Side-chain preferences of an antibody Fv designed against a Sinorhizobium DUF1344 protein

The surface that the binder covers on its target, a DUF1344 domain-containing protein from Sinorhizobium, is built mainly from strands and loops, with a little helix. It exposes aromatic and aliphatic side chains among histidines, arginines and an aspartate. The binder is an antibody Fv, and each variant adds one mutation to the best design so far, called the incumbent. All structures and effects on binding are computed, not measured, and reflect how a predictive model judges the interface.

Target sequence: MSTFVKSTVLAVFIGFGAGAASAATVSGTIEHVYPRHHTIMLNDHLFRMSTRAFDSARMRRGEAVRVTYHWRHGHRWATEIRSV

Starting Fv: VH: EVQLQESGPSLVKPSQTLSLTCSVTGDKDSSEMQSWIRKFPGNKLEYMGYIEDKDETWYHPSLKSRISITRDTSKNQYYLQLNSVTTEDTATYYCASHQATVWGAGTTVTVSS VL: DIVLTQSPATLSVTPGDSVSLSCRASQSRDIHRHWYQQKSHESPRLLIKYGDVRASGIPSRFSGSGSGTDFTLSINSVETEDFGMYFCQQWWDDPYTFGGGTKLEIK

Predicted complex (target, then binder):
Amino acid sequence: MSTFVKSTVLAVFIGFGAGAASAATVSGTIEHVYPRHHTIMLNDHLFRMSTRAFDSARMRRGEAVRVTYHWRHGHRWATEIRSV
Amino acid sequence: EVQLQESGPSLVKPSQTLSLTCSVTGDKDSSEMQSWIRKFPGNKLEYMGYIEDKDETWYHPSLKSRISITRDTSKNQYYLQLNSVTTEDTATYYCASHQATVWGAGTTVTVSS
Amino acid sequence: DIVLTQSPATLSVTPGDSVSLSCRASQSRDIHRHWYQQKSHESPRLLIKYGDVRASGIPSRFSGSGSGTDFTLSINSVETEDFGMYFCQQWWDDPYTFGGGTKLEIK
């Protein structure tokens, strides 16, 4: 289970060694926030997150952020968003 | 600036294997999702499957027994293999990136004796 | 599987008309994300992403709206280059599915 906060990095460490999940990081300005879908758009890409994480992060359009994500079932799942 | 181009045969006989290549050029994160989509005569579109980071794949259940999607990141290519084709596999085949926001030009494959 | 039903199947219009194309999903999950245009001999072009966001370079006469099961693509003042096929797509749940398309043709 991922713990997700806007201003504080809380990494979810899922196993260590062979097969460990790899995370990617991207920076940019939030272009859109989609509350009904619990998603944001950044660098022309959609990032999905859990309902709890979305509600607690309170992201806004125009905010500069750094997003850590992994792919899950064809979606970019954000595990961390930090204000830059 | 990402561009995709499909290549492969335009005619395949029933029971043979269809093999297509998607070549990717431009700025592209090699860890991003890559997909194959086909359009049948009559304008029906089917999302066949995709490959994502760590080479994990998803295949449409109706194709799962005969489809394979692979890639070679050193060549910026990914591949579709569809076994045991029938005339009902006649379609235009597209590769696509970013959950189908960027599409290749498409290649038409006819399955016929 | 989520079935997307597009209506009408064919829409015959004169340039300058304004039109609406419908895409309805078989399930209540809000999943209609993309609209594509495909002209003869071309690959699909992304018009609208995420239900209501125009893709880069798409004219303002195109707009998307809707939520839940019902999504609409609107074209204000159709131009001659707009004739062709229009597809909606959901990618929220696998298998990802497309609507059957609406053909926009000149009257």
């Amino acid at each position: 289970m991922s713990t997700f906060v806007k201003s504080t990095v809380l990494a979810v460490f899922i196993g260590f060694g062979a097969g460990a999940a790899s995370a990617a990081t991207v920076s940019g300005t939030i272009e859109h926030v989609y509350p009904r879908h619990h998603t944001i758009m950044l660098n022309d890409h959609l990032f999905r997150m859990s309902t709890r994480a979305f509600d607690s992060a309170r992201m806004r359009r125009g905010e500069a952020v750094r997003v850590t994500y992994h792919w899950r079932h064809g979606h970019r799942w954000a595990t961390e968003i930090r204000s830059v | 600036e990402v561009q995709l181009q499909e290549s492969g045969p335009s005619l395949v006989k029933p029971s043979q294997t269809l093999s297509l290549t998607c070549s990717v050029t431009g700025d592209k994160d090699s860890s991003e999702m890559q997909s194959w989509i086909r359009k049948f005569p009559g304008n029906k579109l089917e999302y066949m499957g995709y490959i994502e980071d760590k080479d994990e794949t998803w295949y449409h259940p109706s194709l799962k027994s005969r489809i394979s999607i692979t890639r070679d990141t050193s060549k910026n290519q990914y591949y579709l293999q569809l076994n045991s084709v029938t005339t009902e596999d006649t379609a235009t085949y597209y590769c696509a990136s970013h959950q189908a926001t960027v599409w290749g030009a498409g290649t038409t494959v006819t399955v016929s004796s | 599987d989520i079935v997307l039903t597009q209506s009408p199947a064919t829409l015959s219009v004169t340039p300058g008309d304004s039109v609406s194309l419908s895409c309805r999903a078989s399930q209540s999950r809000d999943i209609h994300r993309h609209w594509y245009q495909q002209k003869s001999h071309e690959s699909p072009r992304l018009l609208i992403k995420y239900g209501d966001v125009r893709a880069s370079g798409i004219p303002s006469r195109f707009s998307g709206s809707g939520s839940g099961t019902d999504f609409t693509l609107s074209i204000n003042s159709v131009e001659t280059e707009d004739f062709g096929m229009y597809f909606c797509q959901q990618w929220w749940d696998d298998p990802y599915t497309f609507g059957g398309g609406t053909k926009l043709e000149i009257k």

Binder residues carry the prefix H: for the heavy chain or L: for the light chain. Target residues have no prefix, so H37 is a target histidine. Numbering is sequential along each chain and follows no antibody scheme.

The first variant, H:Q99E, turns a CDR-H3 amide into an acid. The glutamine has no assignable partners, because the starting design cannot be placed reliably on the target. Modeling suggests that the binder retains its affinity, and the starting design remains the incumbent. The glutamate forms a salt bridge with R76. Exposed ion pairs often repay little more than the cost of shedding water, which may be why this one brings no clear advantage.

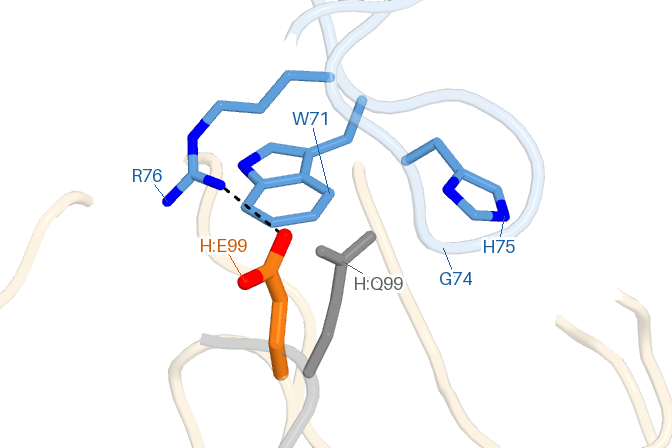
H:Q99E beside target residues W71, G74, H75 and R76, with the old side chain in gray, the new one in orange and the target's residues in blue. In every panel, a dashed line is a polar contact in that particular model; the description keeps to bonds found in a majority of the models.

In CDR-H2, H:Y50D replaces a tyrosine, whose contacts are likewise undefined, with a short acid. The binder is predicted to lose affinity relative to the incumbent, and the mutation is dropped. The variant has no dependable placement either, so contacts cannot explain the loss.

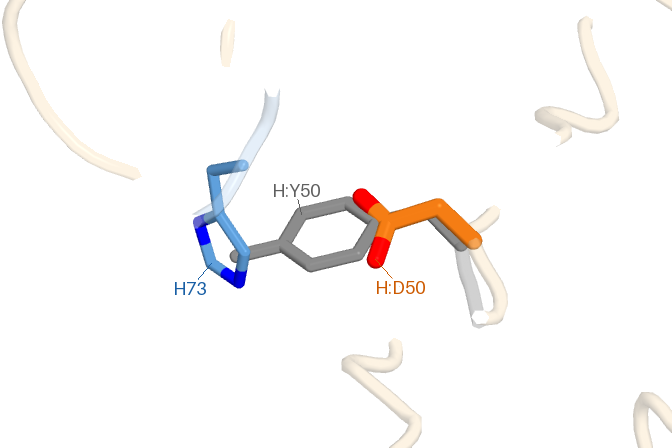
H:Y50D near target residue H73, with the old binder laid onto the new pose.

L:R33Y exchanges a CDR-L1 arginine, also without known partners, for an uncharged aromatic residue. In the prediction this appears to be neutral, and the arginine stays. The binding mode remains unresolved, and nothing points to a preference between the two side chains.

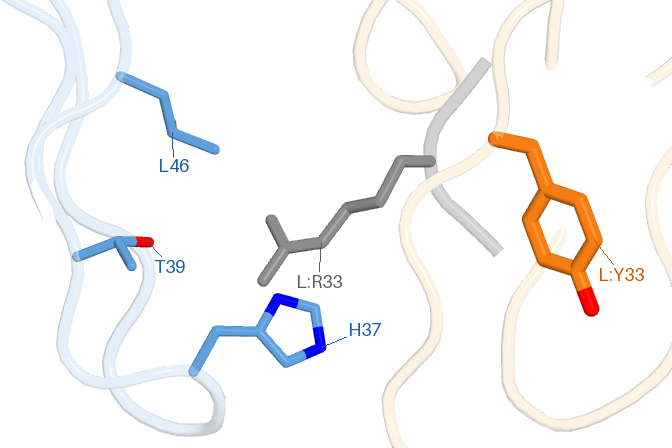
L:R33Y with target residues H37, T39 and L46.

L:D52G removes an acidic side chain from CDR-L2, where no interaction has been established. With glycine in the sequence, affinity is expected to be essentially unchanged, and the incumbent stands. The glycine has no persistent contact with the target, which suggests that the position contributes little directly.

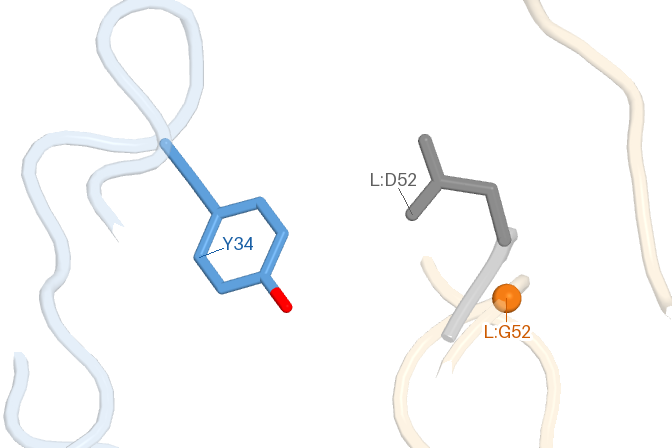
L:D52G with target residue Y34.

H:Q99Y returns to the CDR-H3 glutamine, still without defined partners, and substitutes a large ring. Modeling suggests that the binder loses affinity, so glutamine is kept. No reliable complex emerges. Since the similarly sized glutamate is tolerated, the bulk of tyrosine is a possible cause.

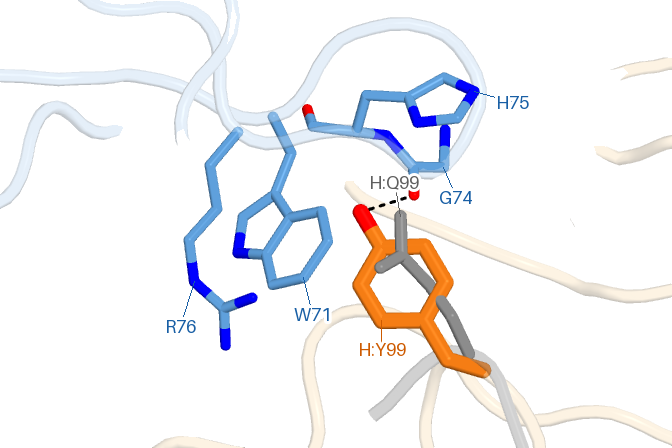
H:Q99Y with target residues W71, G74, H75 and R76.

L:Y50D puts an acid in place of a CDR-L2 tyrosine whose contacts in the starting design are unknown. The variant is expected to show lower affinity than the incumbent and is set aside. Its position on the target is uncertain, and this result alone cannot separate the loss of the ring from the arrival of a negative charge.

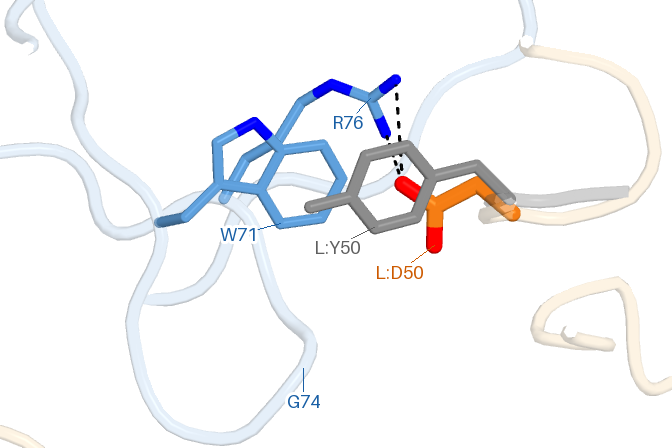
L:Y50D with target residues W71, G74 and R76, the old binder being superimposed on the new pose.

L:Y50K replaces the same tyrosine with a positively charged residue. By computation, this appears to compromise binding, and the tyrosine is retained. Again there is no trustworthy geometry to inspect. Because charges of both signs fare worse, the likelier inference is that the position favors an uncharged or aromatic side chain.

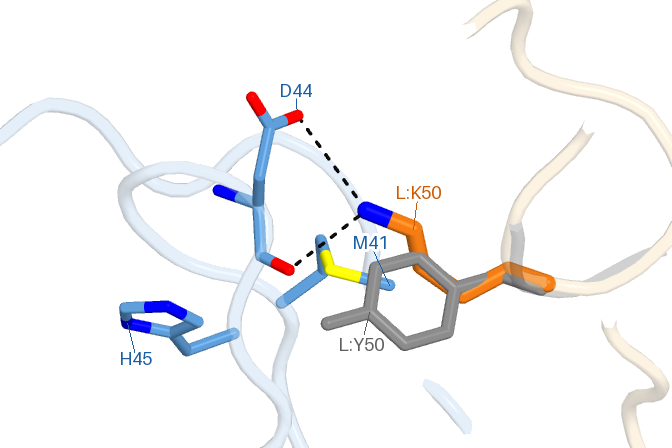
L:Y50K with target residues M41, D44 and H45, the old binder being laid onto the new pose.

In CDR-H1, H:M33P replaces a flexible methionine, of undetermined contacts, with proline. Once it is in the sequence, predicted affinity is higher, and the variant becomes the incumbent. The Fv now takes up a defined position, with H:P33 resting against W71. Proline rings stack well on tryptophan, and proline also restricts the backbone, so the gain may come from a compact contact, a better organized loop or both.

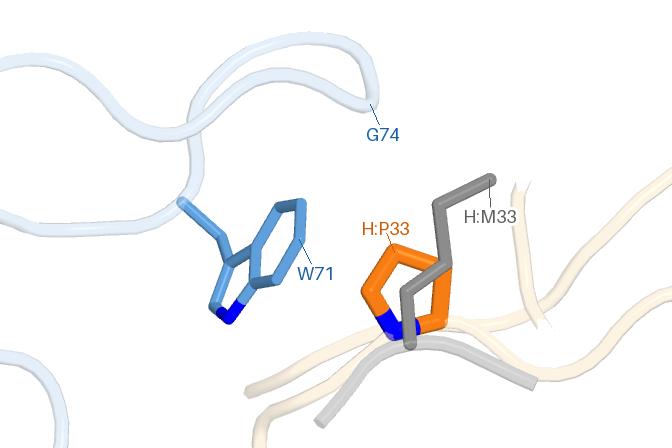
H:M33P with target residues W71 and G74.

On this background, L:Y50E introduces glutamate where the tyrosine can now be seen lying against M41 and L46. Modeling suggests a loss of affinity, and the incumbent is unchanged. The variant no longer settles convincingly on the target. The nonpolar partners of the tyrosine offer one reading of all three substitutions here: aspartate, lysine and glutamate are probably poor replacements for a ring that covers methionine and leucine.

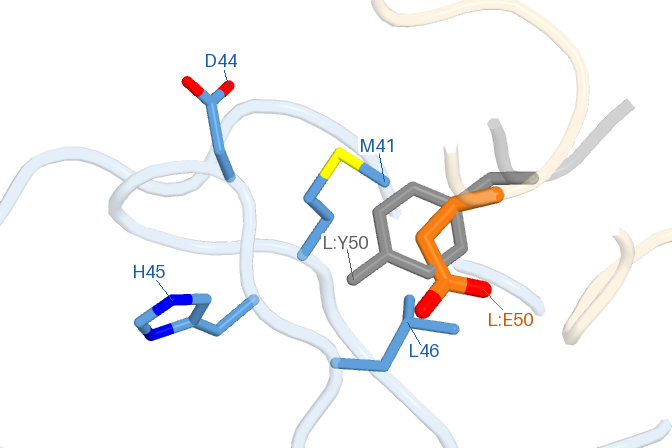
L:Y50E with target residues M41, D44, H45 and L46.

H:P33L changes the proline that touches W71 to leucine. The binder is predicted to show a large loss in affinity relative to the incumbent, so proline is carried forward. The well-defined binding mode disappears too. Leucine and methionine are both hydrophobic, yet neither matches proline, which implies that ring shape or backbone restraint matters more here than nonpolar character alone.

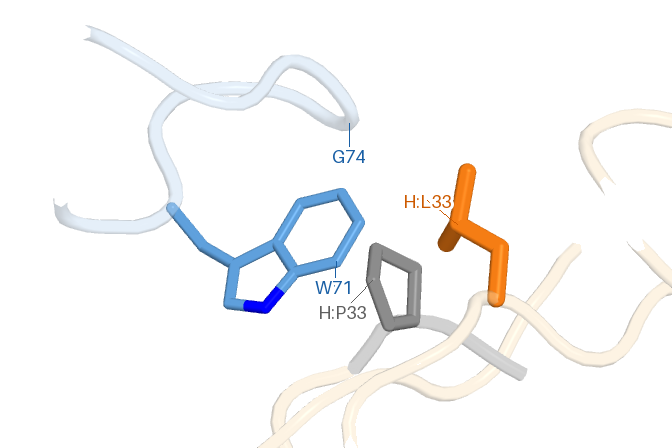
H:P33L with target residues W71 and G74.

In CDR-L3, L:W92N substitutes a small amide for a tryptophan that lies against H37, R48 and H75. The modeled effect appears to be neutral, and the mutation is not adopted. The asparagine hydrogen-bonds to R48 and makes a backbone hydrogen bond with H75, while elsewhere the salt bridge between H:E32 and R76 is lost. The new polar interactions may roughly offset what is given up, so a large ring seems dispensable here.

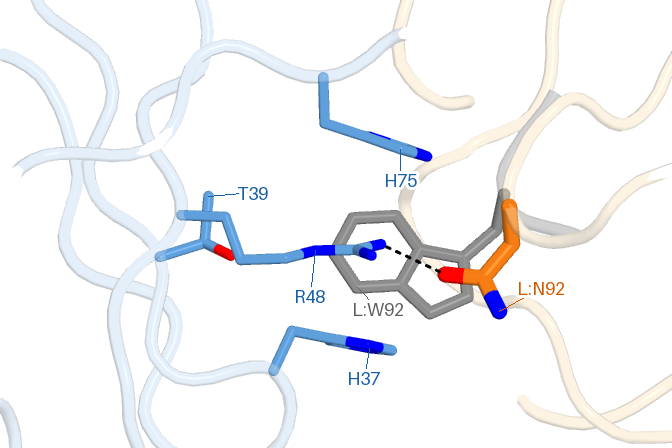
L:W92N with target residues H37, T39, R48 and H75.

L:I31P places proline in CDR-L1, at an isoleucine that contacts H37. Affinity is computed to be higher, and this variant, which also carries H:P33, becomes the incumbent. The new proline sits against Y34 and L46, while H37 gains hydrogen bonds with L:S28 and the backbone of L:D30. Farther away, H:Q99 acquires a hydrogen bond to the backbone of G74, although H:E32 loses its salt bridge with R76 and L:W92 its packing against H75. Proline plausibly sets the loop in a shape that meets the nonpolar patch and leaves H37 to polar neighbors.

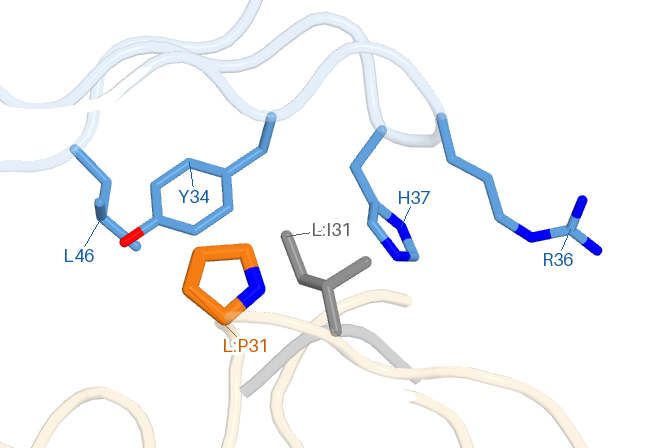
L:I31P with target residues Y34, R36, H37 and L46.

L:W91Y shrinks a CDR-L3 aromatic residue that touches L46 and H75 and has a backbone hydrogen bond with the latter. Modeling suggests that affinity is retained, and tryptophan stays in the incumbent. Tyrosine preserves the packing and the hydrogen bond at H75 but does not reach L46. That contact may be expendable because L:P31 and L:Y50 also lie against the leucine.

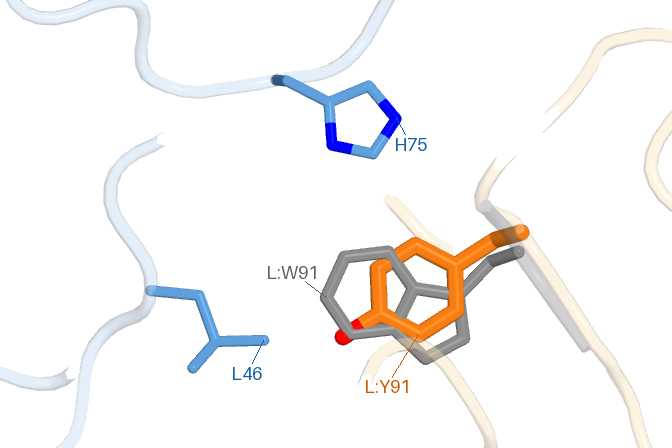
L:W91Y with target residues L46 and H75.

In CDR-H2, H:D53T replaces an aspartate that both touches and hydrogen-bonds to S22, in the helical part of the site. The binder is expected to show about the same affinity as the incumbent, which is kept. Threonine still touches S22 but forms no hydrogen bond, suggesting that neither this bond nor the negative charge contributes much.

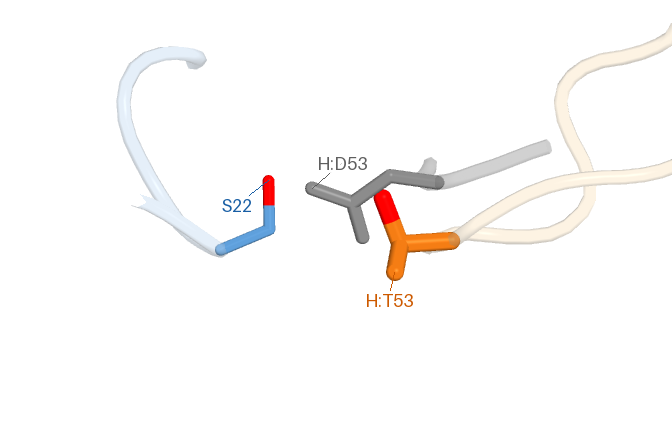
H:D53T with target residue S22.

L:W92H installs histidine at a tryptophan that, in the current incumbent, contacts H37 and R48 and makes backbone hydrogen bonds with R48 and H75. In the prediction this appears to boost binding, and the variant takes over as incumbent. Histidine keeps those interactions and adds a side-chain hydrogen bond to R48. The salt bridge from H:E32 to R76 returns and L:S28 gains a backbone hydrogen bond with H37, whereas L:D30 loses its bond to H37 and L:H32 its contact with L46. Histidine may succeed by combining the ring packing of tryptophan with the hydrogen bonding of asparagine, although asparagine is tested only in the absence of L:I31P.

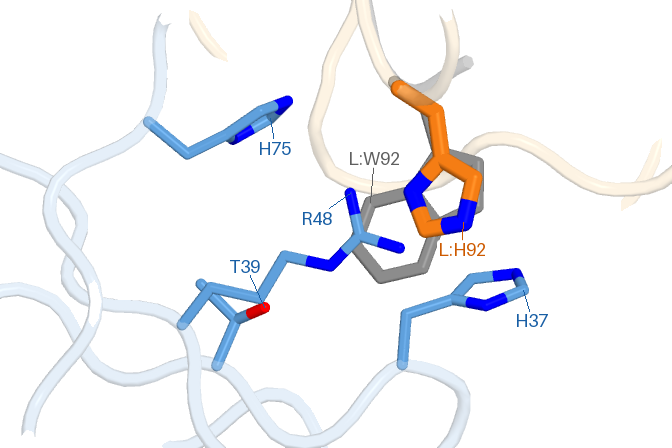
L:W92H with target residues H37, T39, R48 and H75.

H:Q99N shortens by one methylene the glutamine that hydrogen-bonds to the backbone of G74. With asparagine in place, predicted affinity is about the same, and glutamine remains. The shorter amide makes no lasting contact with the target, while H:S31 gains a hydrogen bond to W71. Either this compensates or the bond to G74 is worth little. Taken together, the variants at this position suggest tolerance of modest polar side chains but not of a bulky ring.

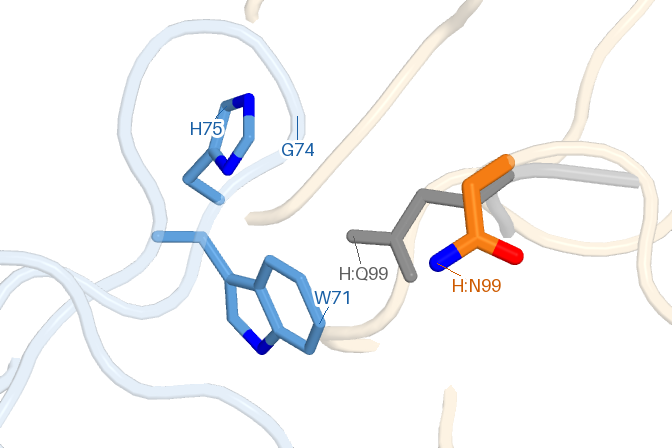
H:Q99N with target residues W71, G74 and H75.

The best design overall combines H:M33P, L:I31P and L:W92H. Its predicted binding is far better than that of the starting Fv, although the modeled interface is only moderately certain.

Final Fv: VH: EVQLQESGPSLVKPSQTLSLTCSVTGDKDSSEPQSWIRKFPGNKLEYMGYIEDKDETWYHPSLKSRISITRDTSKNQYYLQLNSVTTEDTATYYCASHQATVWGAGTTVTVSS VL: DIVLTQSPATLSVTPGDSVSLSCRASQSRDPHRHWYQQKSHESPRLLIKYGDVRASGIPSRFSGSGSGTDFTLSINSVETEDFGMYFCQQWHDDPYTFGGGTKLEIK

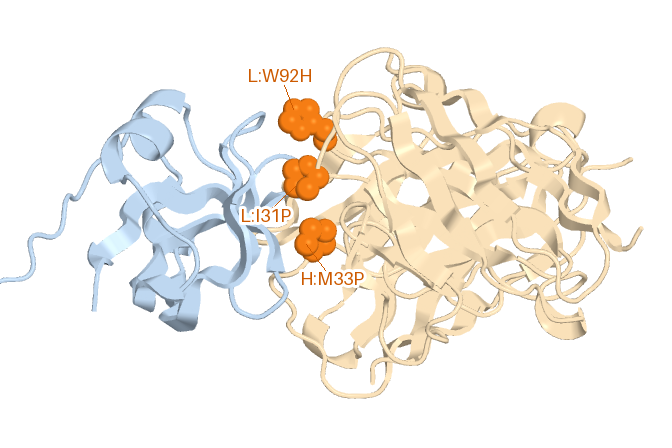
The whole final complex, with the target in pale blue, the binder in pale orange and the side chains changed by H:M33P, L:I31P and L:W92H as orange spheres.

The predictions favor a binder that meets this target's exposed nonpolar residues with rings. At W71 they favor proline at H:33, accompanied by H:E32, H:E52 and H:H98. Across Y34, T39, M41 and L46 they favor proline at L:31 and tyrosine at L:50, which also hydrogen-bonds to the backbone of D44. Around H37, R48 and H75, the preferred residue at L:92 is histidine, which can both pack and hydrogen-bond, while tryptophan and tyrosine serve about equally at L:91.

Polar contacts complete the modeled interface. H:Y50, H:E52, H:Q99 and L:Y96 engage the backbone of the loop containing H73 and G74. Salt bridges join H:E32 to R76, L:D93 to R48 and the framework residue L:K49 to D44, though no variant tests these binder residues directly. The predictions are largely indifferent to the changes tried at L:33, L:52 and H:53. They disfavor a charged residue at L:50, aspartate at H:50, tyrosine at H:99 and, most strongly, leucine in place of the proline at H:33.